# Antibody Fv mutations against an HTH tetR-type domain-containing protein

The target was an HTH tetR-type domain-containing protein from Pseudomonadota.

Target sequence: MARYSPDHKEKTRNAIIEASAARMRVGGLDAVGVAGIMAECGLTHGGFYAHFASREALLVAAIERLFDKAIDGIARSQEKYGETALSRYVDFYLSPRHRDDLAIGCPIPVLAADISRAGGEVKLAFDKGLDRLADQLGQAMPQAASRSAAKKAALALLGEMAGVLGLSRAMGDQKQSAELLSGKRKALAI

Starting Fv, numbered sequentially along each chain: VH: EVQLQQSGTVLARPGASVKMSCEASGYTFTKYVIHWLKKRPGQGLEWIGTINPSSGYTSYNQRFKGKAKLTAVTSTSTAYMELSSLTNEDSAVYYCTREAPLLTPGRFFKYWGQGTTLTVSS VL: DIQMTQTTSSLSASLGDRVTISCRASQDIYDFLTWYQQKPDGTVKLLIYYADVLASGVPSRFSGSGSGTDYSLTISNLEQEDVANYFCQQTINDLWTFGGGTKLEIK

Every structure and effect on binding described here came from computation, and none was measured in the laboratory.

1. VH N52Y was predicted to destabilize the complex severely. In the starting design, this CDR-H2 asparagine hydrogen-bonded to the backbone of target E79 and K80 and rested against K80. The tyrosine mutant could not be placed reliably on the target. A short amide suits a close approach to a backbone, and a bulky ring probably could not fit the same space or reproduce those bonds. The starting design remained the current lead.

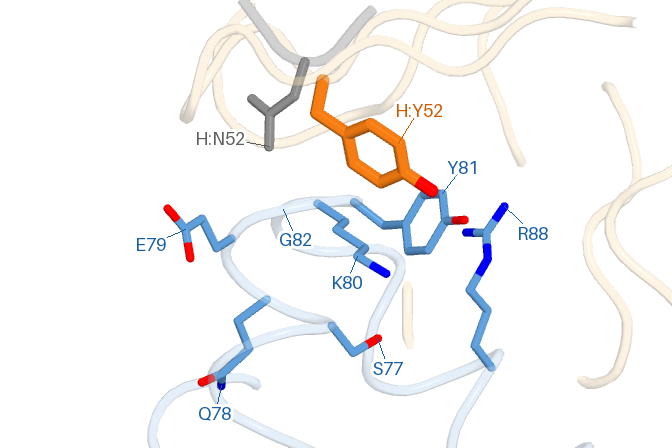
VH N52Y laid onto the earlier design's pose, with the old side chain gray, the new one orange and target residues, including E79, K80 and Y81, blue. Only one of the repeated predictions is pictured each time, with dashes for its possible hydrogen bonds; only those that persist from model to model count as bonds in the text.

2. VL V53M was predicted to strengthen binding, and the mutant became the current lead. Valine at this CDR-L2 position lay against target K186, as did methionine, whose longer, flexible side chain may fit the hydrocarbon part of the lysine better. Elsewhere, VH E99 lost its hydrogen bond and packing with target T84, and the VH G106 backbone lost its hydrogen bond to target D91. The contacts alone therefore did not explain the gain.

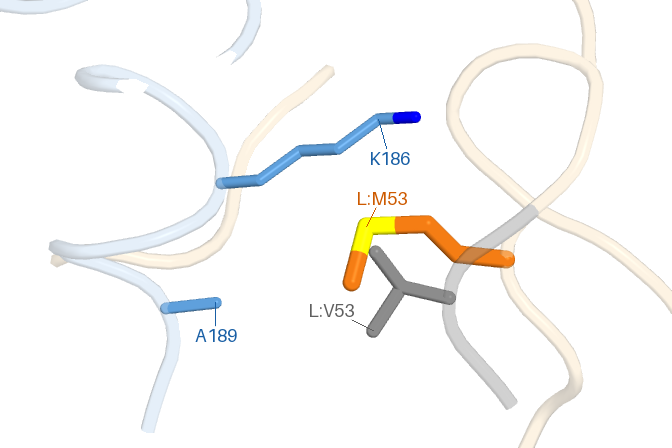
VL V53M with target K186 and A189.

3. VH N52I was expected to hurt binding badly and was dropped. In the current lead, the asparagine hydrogen-bonded to the backbone of target E79 and packed against target K80; with isoleucine, no trustworthy arrangement of the complex emerged. Isoleucine is close to asparagine in size, but its branched side chain cannot form hydrogen bonds. Together with the tyrosine result, this suggested that the site needed a residue both compact and polar.

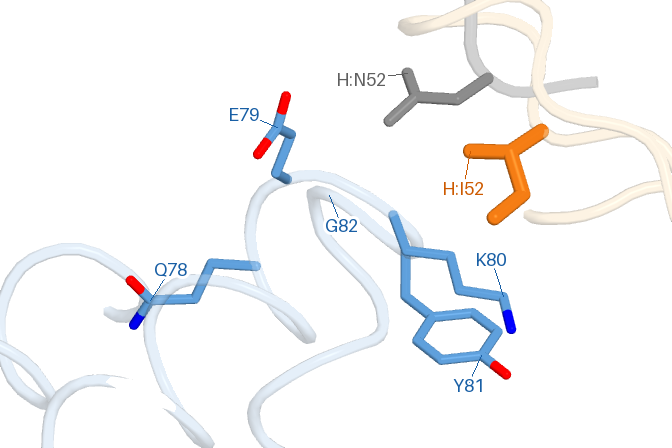
VH N52I beside the target stretch from Q78 to G82.

4. VH G106N was predicted to weaken binding greatly and was not kept. Both glycine and asparagine at this CDR-H3 position only grazed target D91. The losses appeared nearby, where VH L102 no longer packed against target E83 and VH P105 lost contact with target R185 and A189. Accommodating asparagine may have shifted the loop without providing a useful interaction in return.

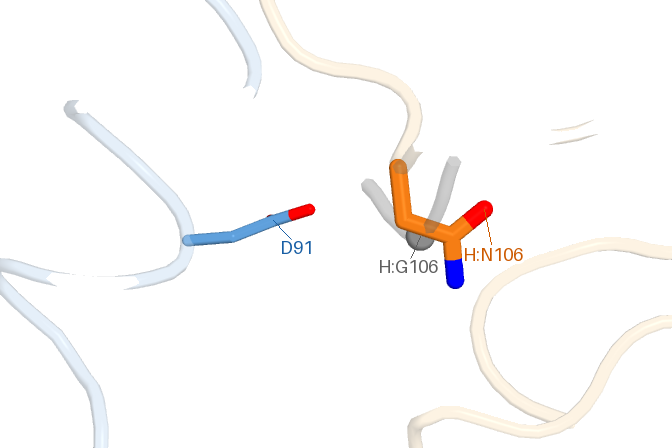
VH G106N with target D91.

5. VH P101V was predicted to destabilize the complex, so the current lead stood. The CDR-H3 proline had brushed target S87, whereas valine made no consistent target contact. VH Y32 exchanged target T84 for E83, VH E99 regained its hydrogen bond and packing with target T84, and VL Y50 lost its packing against target S182. These mixed changes offered no clear cause, although the rigid proline may have helped to shape the loop.

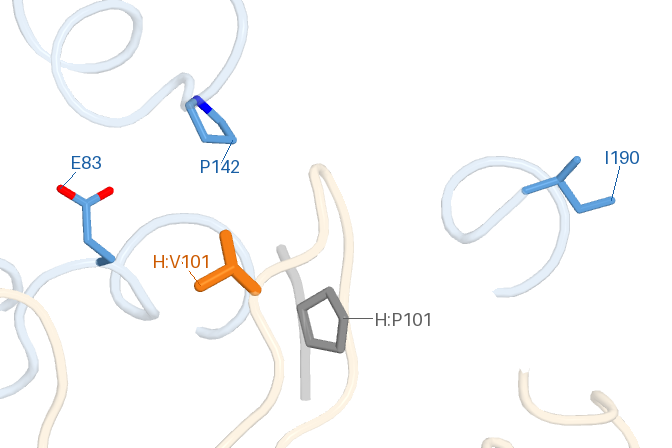
VH P101V with target E83, P142 and I190.

6. VH E99D caused a large predicted weakening of binding and was discarded. The CDR-H3 glutamate formed a salt bridge with target R88 in the current lead, but the aspartate mutant had no reliably modelled position on the target. Aspartate keeps the negative charge on a side chain one carbon shorter, which suggested that charge was insufficient without the reach to deliver it.

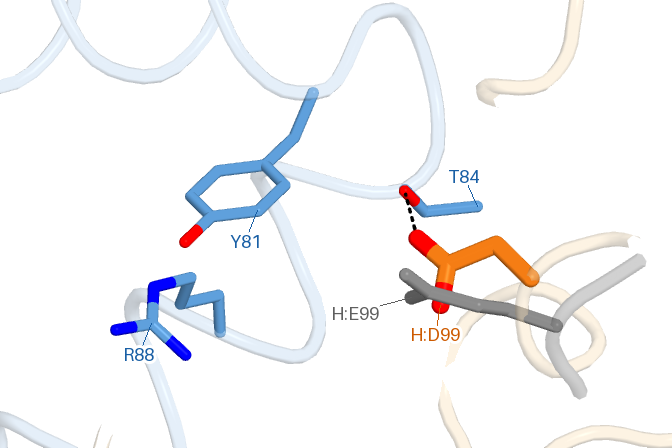
VH E99D with target Y81, T84 and R88.

7. VH E99G was also expected to hurt severely, and glutamate was retained. Glycine removed the side chain that had paired with target R88, and the binding geometry again became uncertain. Extra backbone flexibility may have contributed, but the simplest reading of both mutations was that the interface depended on a carboxylate held at glutamate's length.

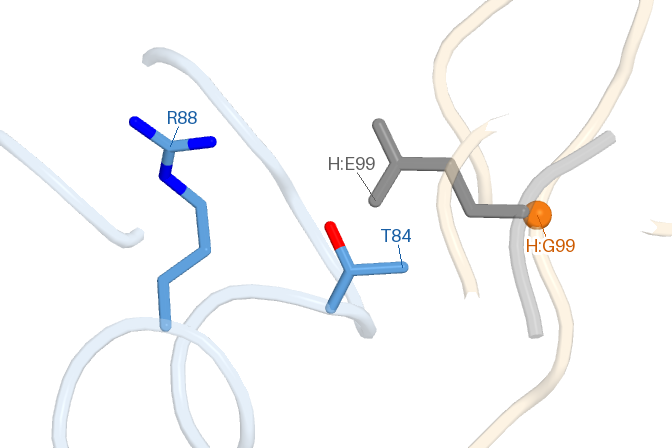
VH E99G with target T84 and R88.

8. VH K31R left predicted binding essentially unchanged and was not adopted. The CDR-H1 lysine engaged target E83 through a salt bridge, packing and a hydrogen bond between the backbones. Arginine preserved all of these, as might be expected of another long, positively charged side chain facing a glutamate.

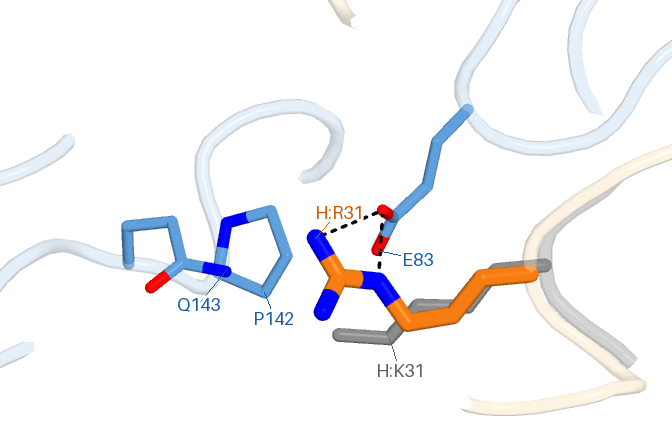
VH K31R with target E83, P142 and Q143.

9. VH G106S was expected neither to help nor to hurt, and the current lead kept its glycine. Where glycine had only grazed target D91, serine hydrogen-bonded to it through both backbone and side chain and packed against target S87 and R88. VH Y32 gained contact with target E83, VL Y30 a backbone hydrogen bond to target R185, and VL D31 a hydrogen bond to target S182. However, packing was lost between VH P105 and target R185 and between VL Y50 and target S182. The smaller serine apparently fitted more easily than asparagine, but its added polar contacts brought no net advantage.

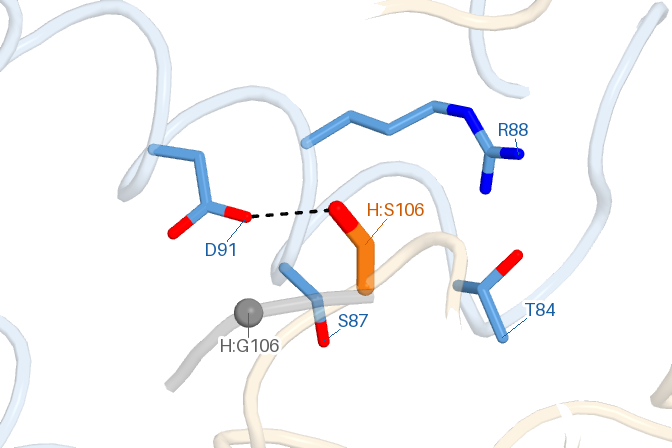
VH G106S, with the old binder laid onto the new pose, near target T84, S87, R88 and D91.

10. VH F108T was predicted to stabilize the complex and joined VL V53M in the current lead. Neither phenylalanine nor threonine at this CDR-H3 position touched the target consistently. Nevertheless, VH E99 recovered its hydrogen bond and packing with target T84, and the VH G106 backbone again bonded to target D91. The benefit was probably indirect, with removal of the large ring letting the loop settle more favorably.

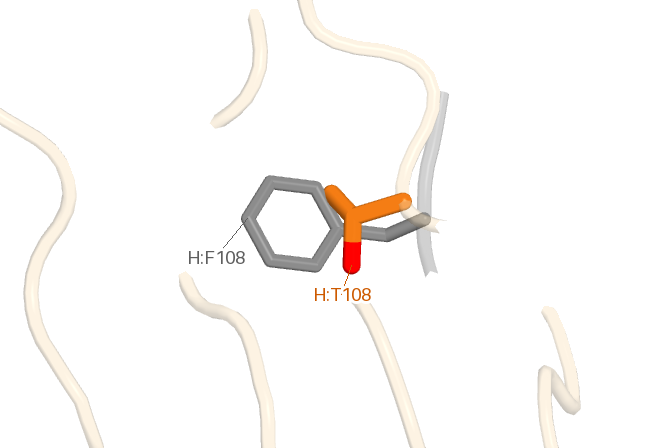
VH F108T, with no target residue near enough to be drawn.

11. VL D52L was predicted to weaken binding sharply and was rejected. The CDR-L2 aspartate had formed a salt bridge with target K186, and no dependable model of the complex was obtained with leucine. A hydrophobic side chain cannot pair with the lysine's charged tip, so loss of that pairing was the likely cause.

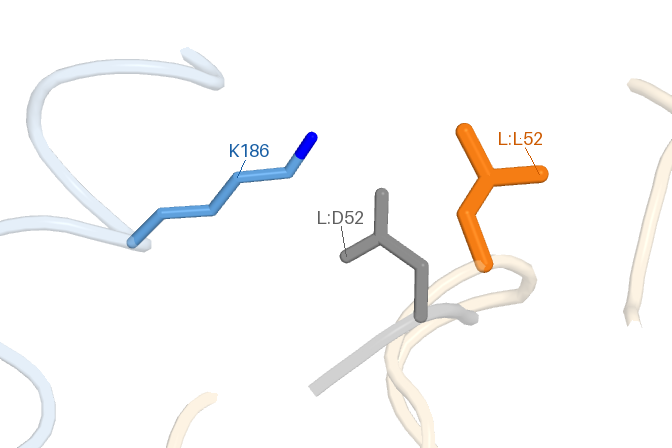
VL D52L with target K186.

12. VH K31Y was expected to hurt binding substantially, leaving the current lead as it was. Tyrosine kept the backbone hydrogen bond and packing with target E83 and also reached target P142. The salt bridge to E83 disappeared, however, and VH S55 stopped packing against target E79. Since arginine had been tolerated, positive charge seemed to matter more here than added contact surface.

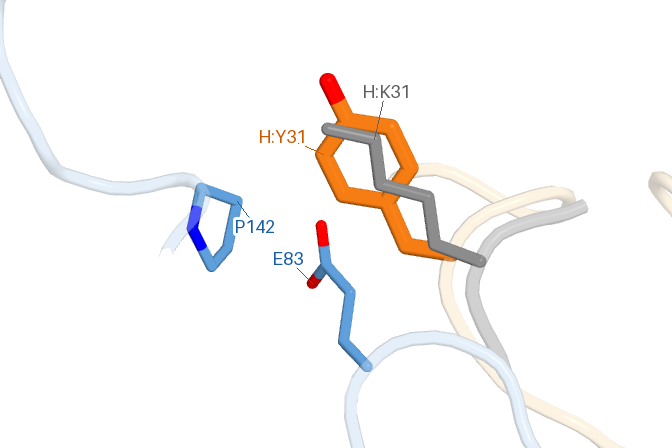
VH K31Y with target E83 and P142.

13. VH L102G was predicted to strengthen binding and was carried into the current lead. The CDR-H3 leucine had packed against target L86 and P142, while glycine made only glancing contact with target S87. Elsewhere, VH L103 gained packing against target L188, VH Y32 did so against target E83, and VL Y30 formed a backbone hydrogen bond to target R185. VH P105 lost its packing with target R185 and A189, and VH G106 its bond to target D91. Glycine may have freed the loop to adopt a better overall fit, outweighing the contacts given up.

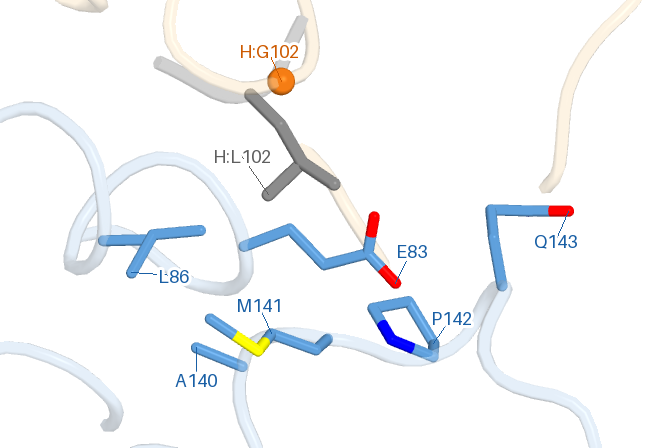
VH L102G with target residues including E83, L86 and P142.

14. VL Y30G made little difference to predicted binding and was not taken forward. The CDR-L1 tyrosine had rested on target P96 and made a backbone hydrogen bond to target R185, whereas glycine had no lasting target contact. Those interactions apparently contributed little on balance, despite the size of the aromatic ring.

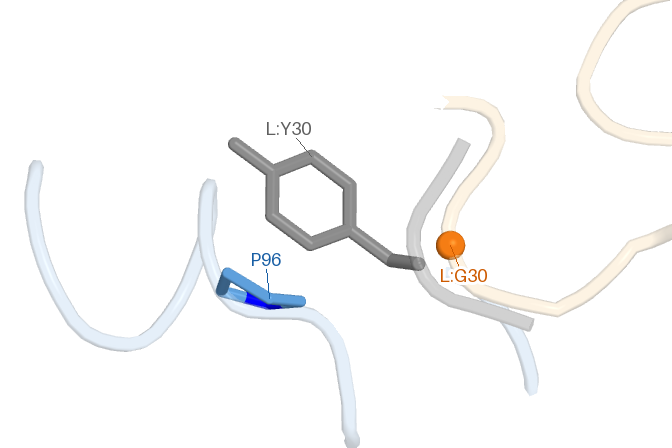
VL Y30G with target P96.

15. VH P105L was predicted to leave the complex about as stable as before, so proline stayed. In the current lead, this CDR-H3 residue only skimmed target S87 and D91, and leucine skimmed S87 alone. The backbones of VH G102 and L103 gained hydrogen bonds to target S87, and VH L103 packed against target V90, while VL D94 lost its packing with target Y81. The loop seemed to absorb the mutation by rearranging, without a net gain.

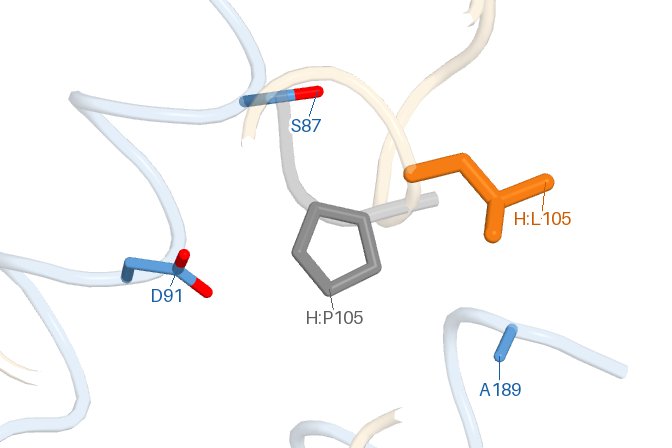
VH P105L with target S87, D91 and A189.

The best design overall was mutant 13, carrying VH L102G + VH F108T + VL V53M. It was predicted to bind far more favorably than the starting Fv, and its interface was modelled with confidence.

Final sequence: VH: EVQLQQSGTVLARPGASVKMSCEASGYTFTKYVIHWLKKRPGQGLEWIGTINPSSGYTSYNQRFKGKAKLTAVTSTSTAYMELSSLTNEDSAVYYCTREAPGLTPGRTFKYWGQGTTLTVSS VL: DIQMTQTTSSLSASLGDRVTISCRASQDIYDFLTWYQQKPDGTVKLLIYYADMLASGVPSRFSGSGSGTDYSLTISNLEQEDVANYFCQQTINDLWTFGGGTKLEIK

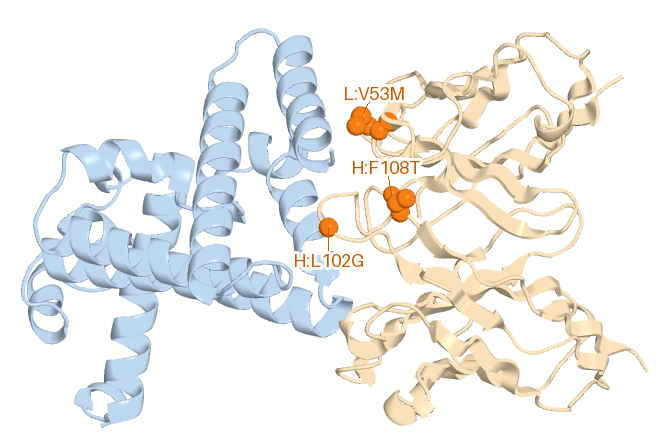
The whole final complex, with the target pale blue, the binder pale orange and the side chains that differ from the start shown as orange spheres.

Against this target, the predictions favored a binder with precisely placed charged and polar groups. The interface appeared to rest on a full-length glutamate at VH 99 for target R88 and T84, an aspartate at VL 52 for target K186, a lysine or arginine at VH 31 for target E83, and a compact asparagine at VH 52 for the backbone of target E79 and K80. In the final model, VL F32 and Y50 also packed around target D91 and R185, VL D94 paired with target R88, and VH L103 lay against target L86 and L188, although these binder positions were never mutated.

Around those anchors, the predictions favored methionine at VL 53, which finally touched target K186 and I190, and less bulk in CDR-H3, with glycine at VH 102 and threonine at VH 108. VH 101 did better as proline than valine, VH 106 accepted glycine or serine but not asparagine, and VL 30 and VH 105 tolerated the replacements tried. The predictions argued strongly against removing the charges at VH 31, VH 99 or VL 52, shortening VH E99, or putting a bulky or hydrophobic side chain at VH 52.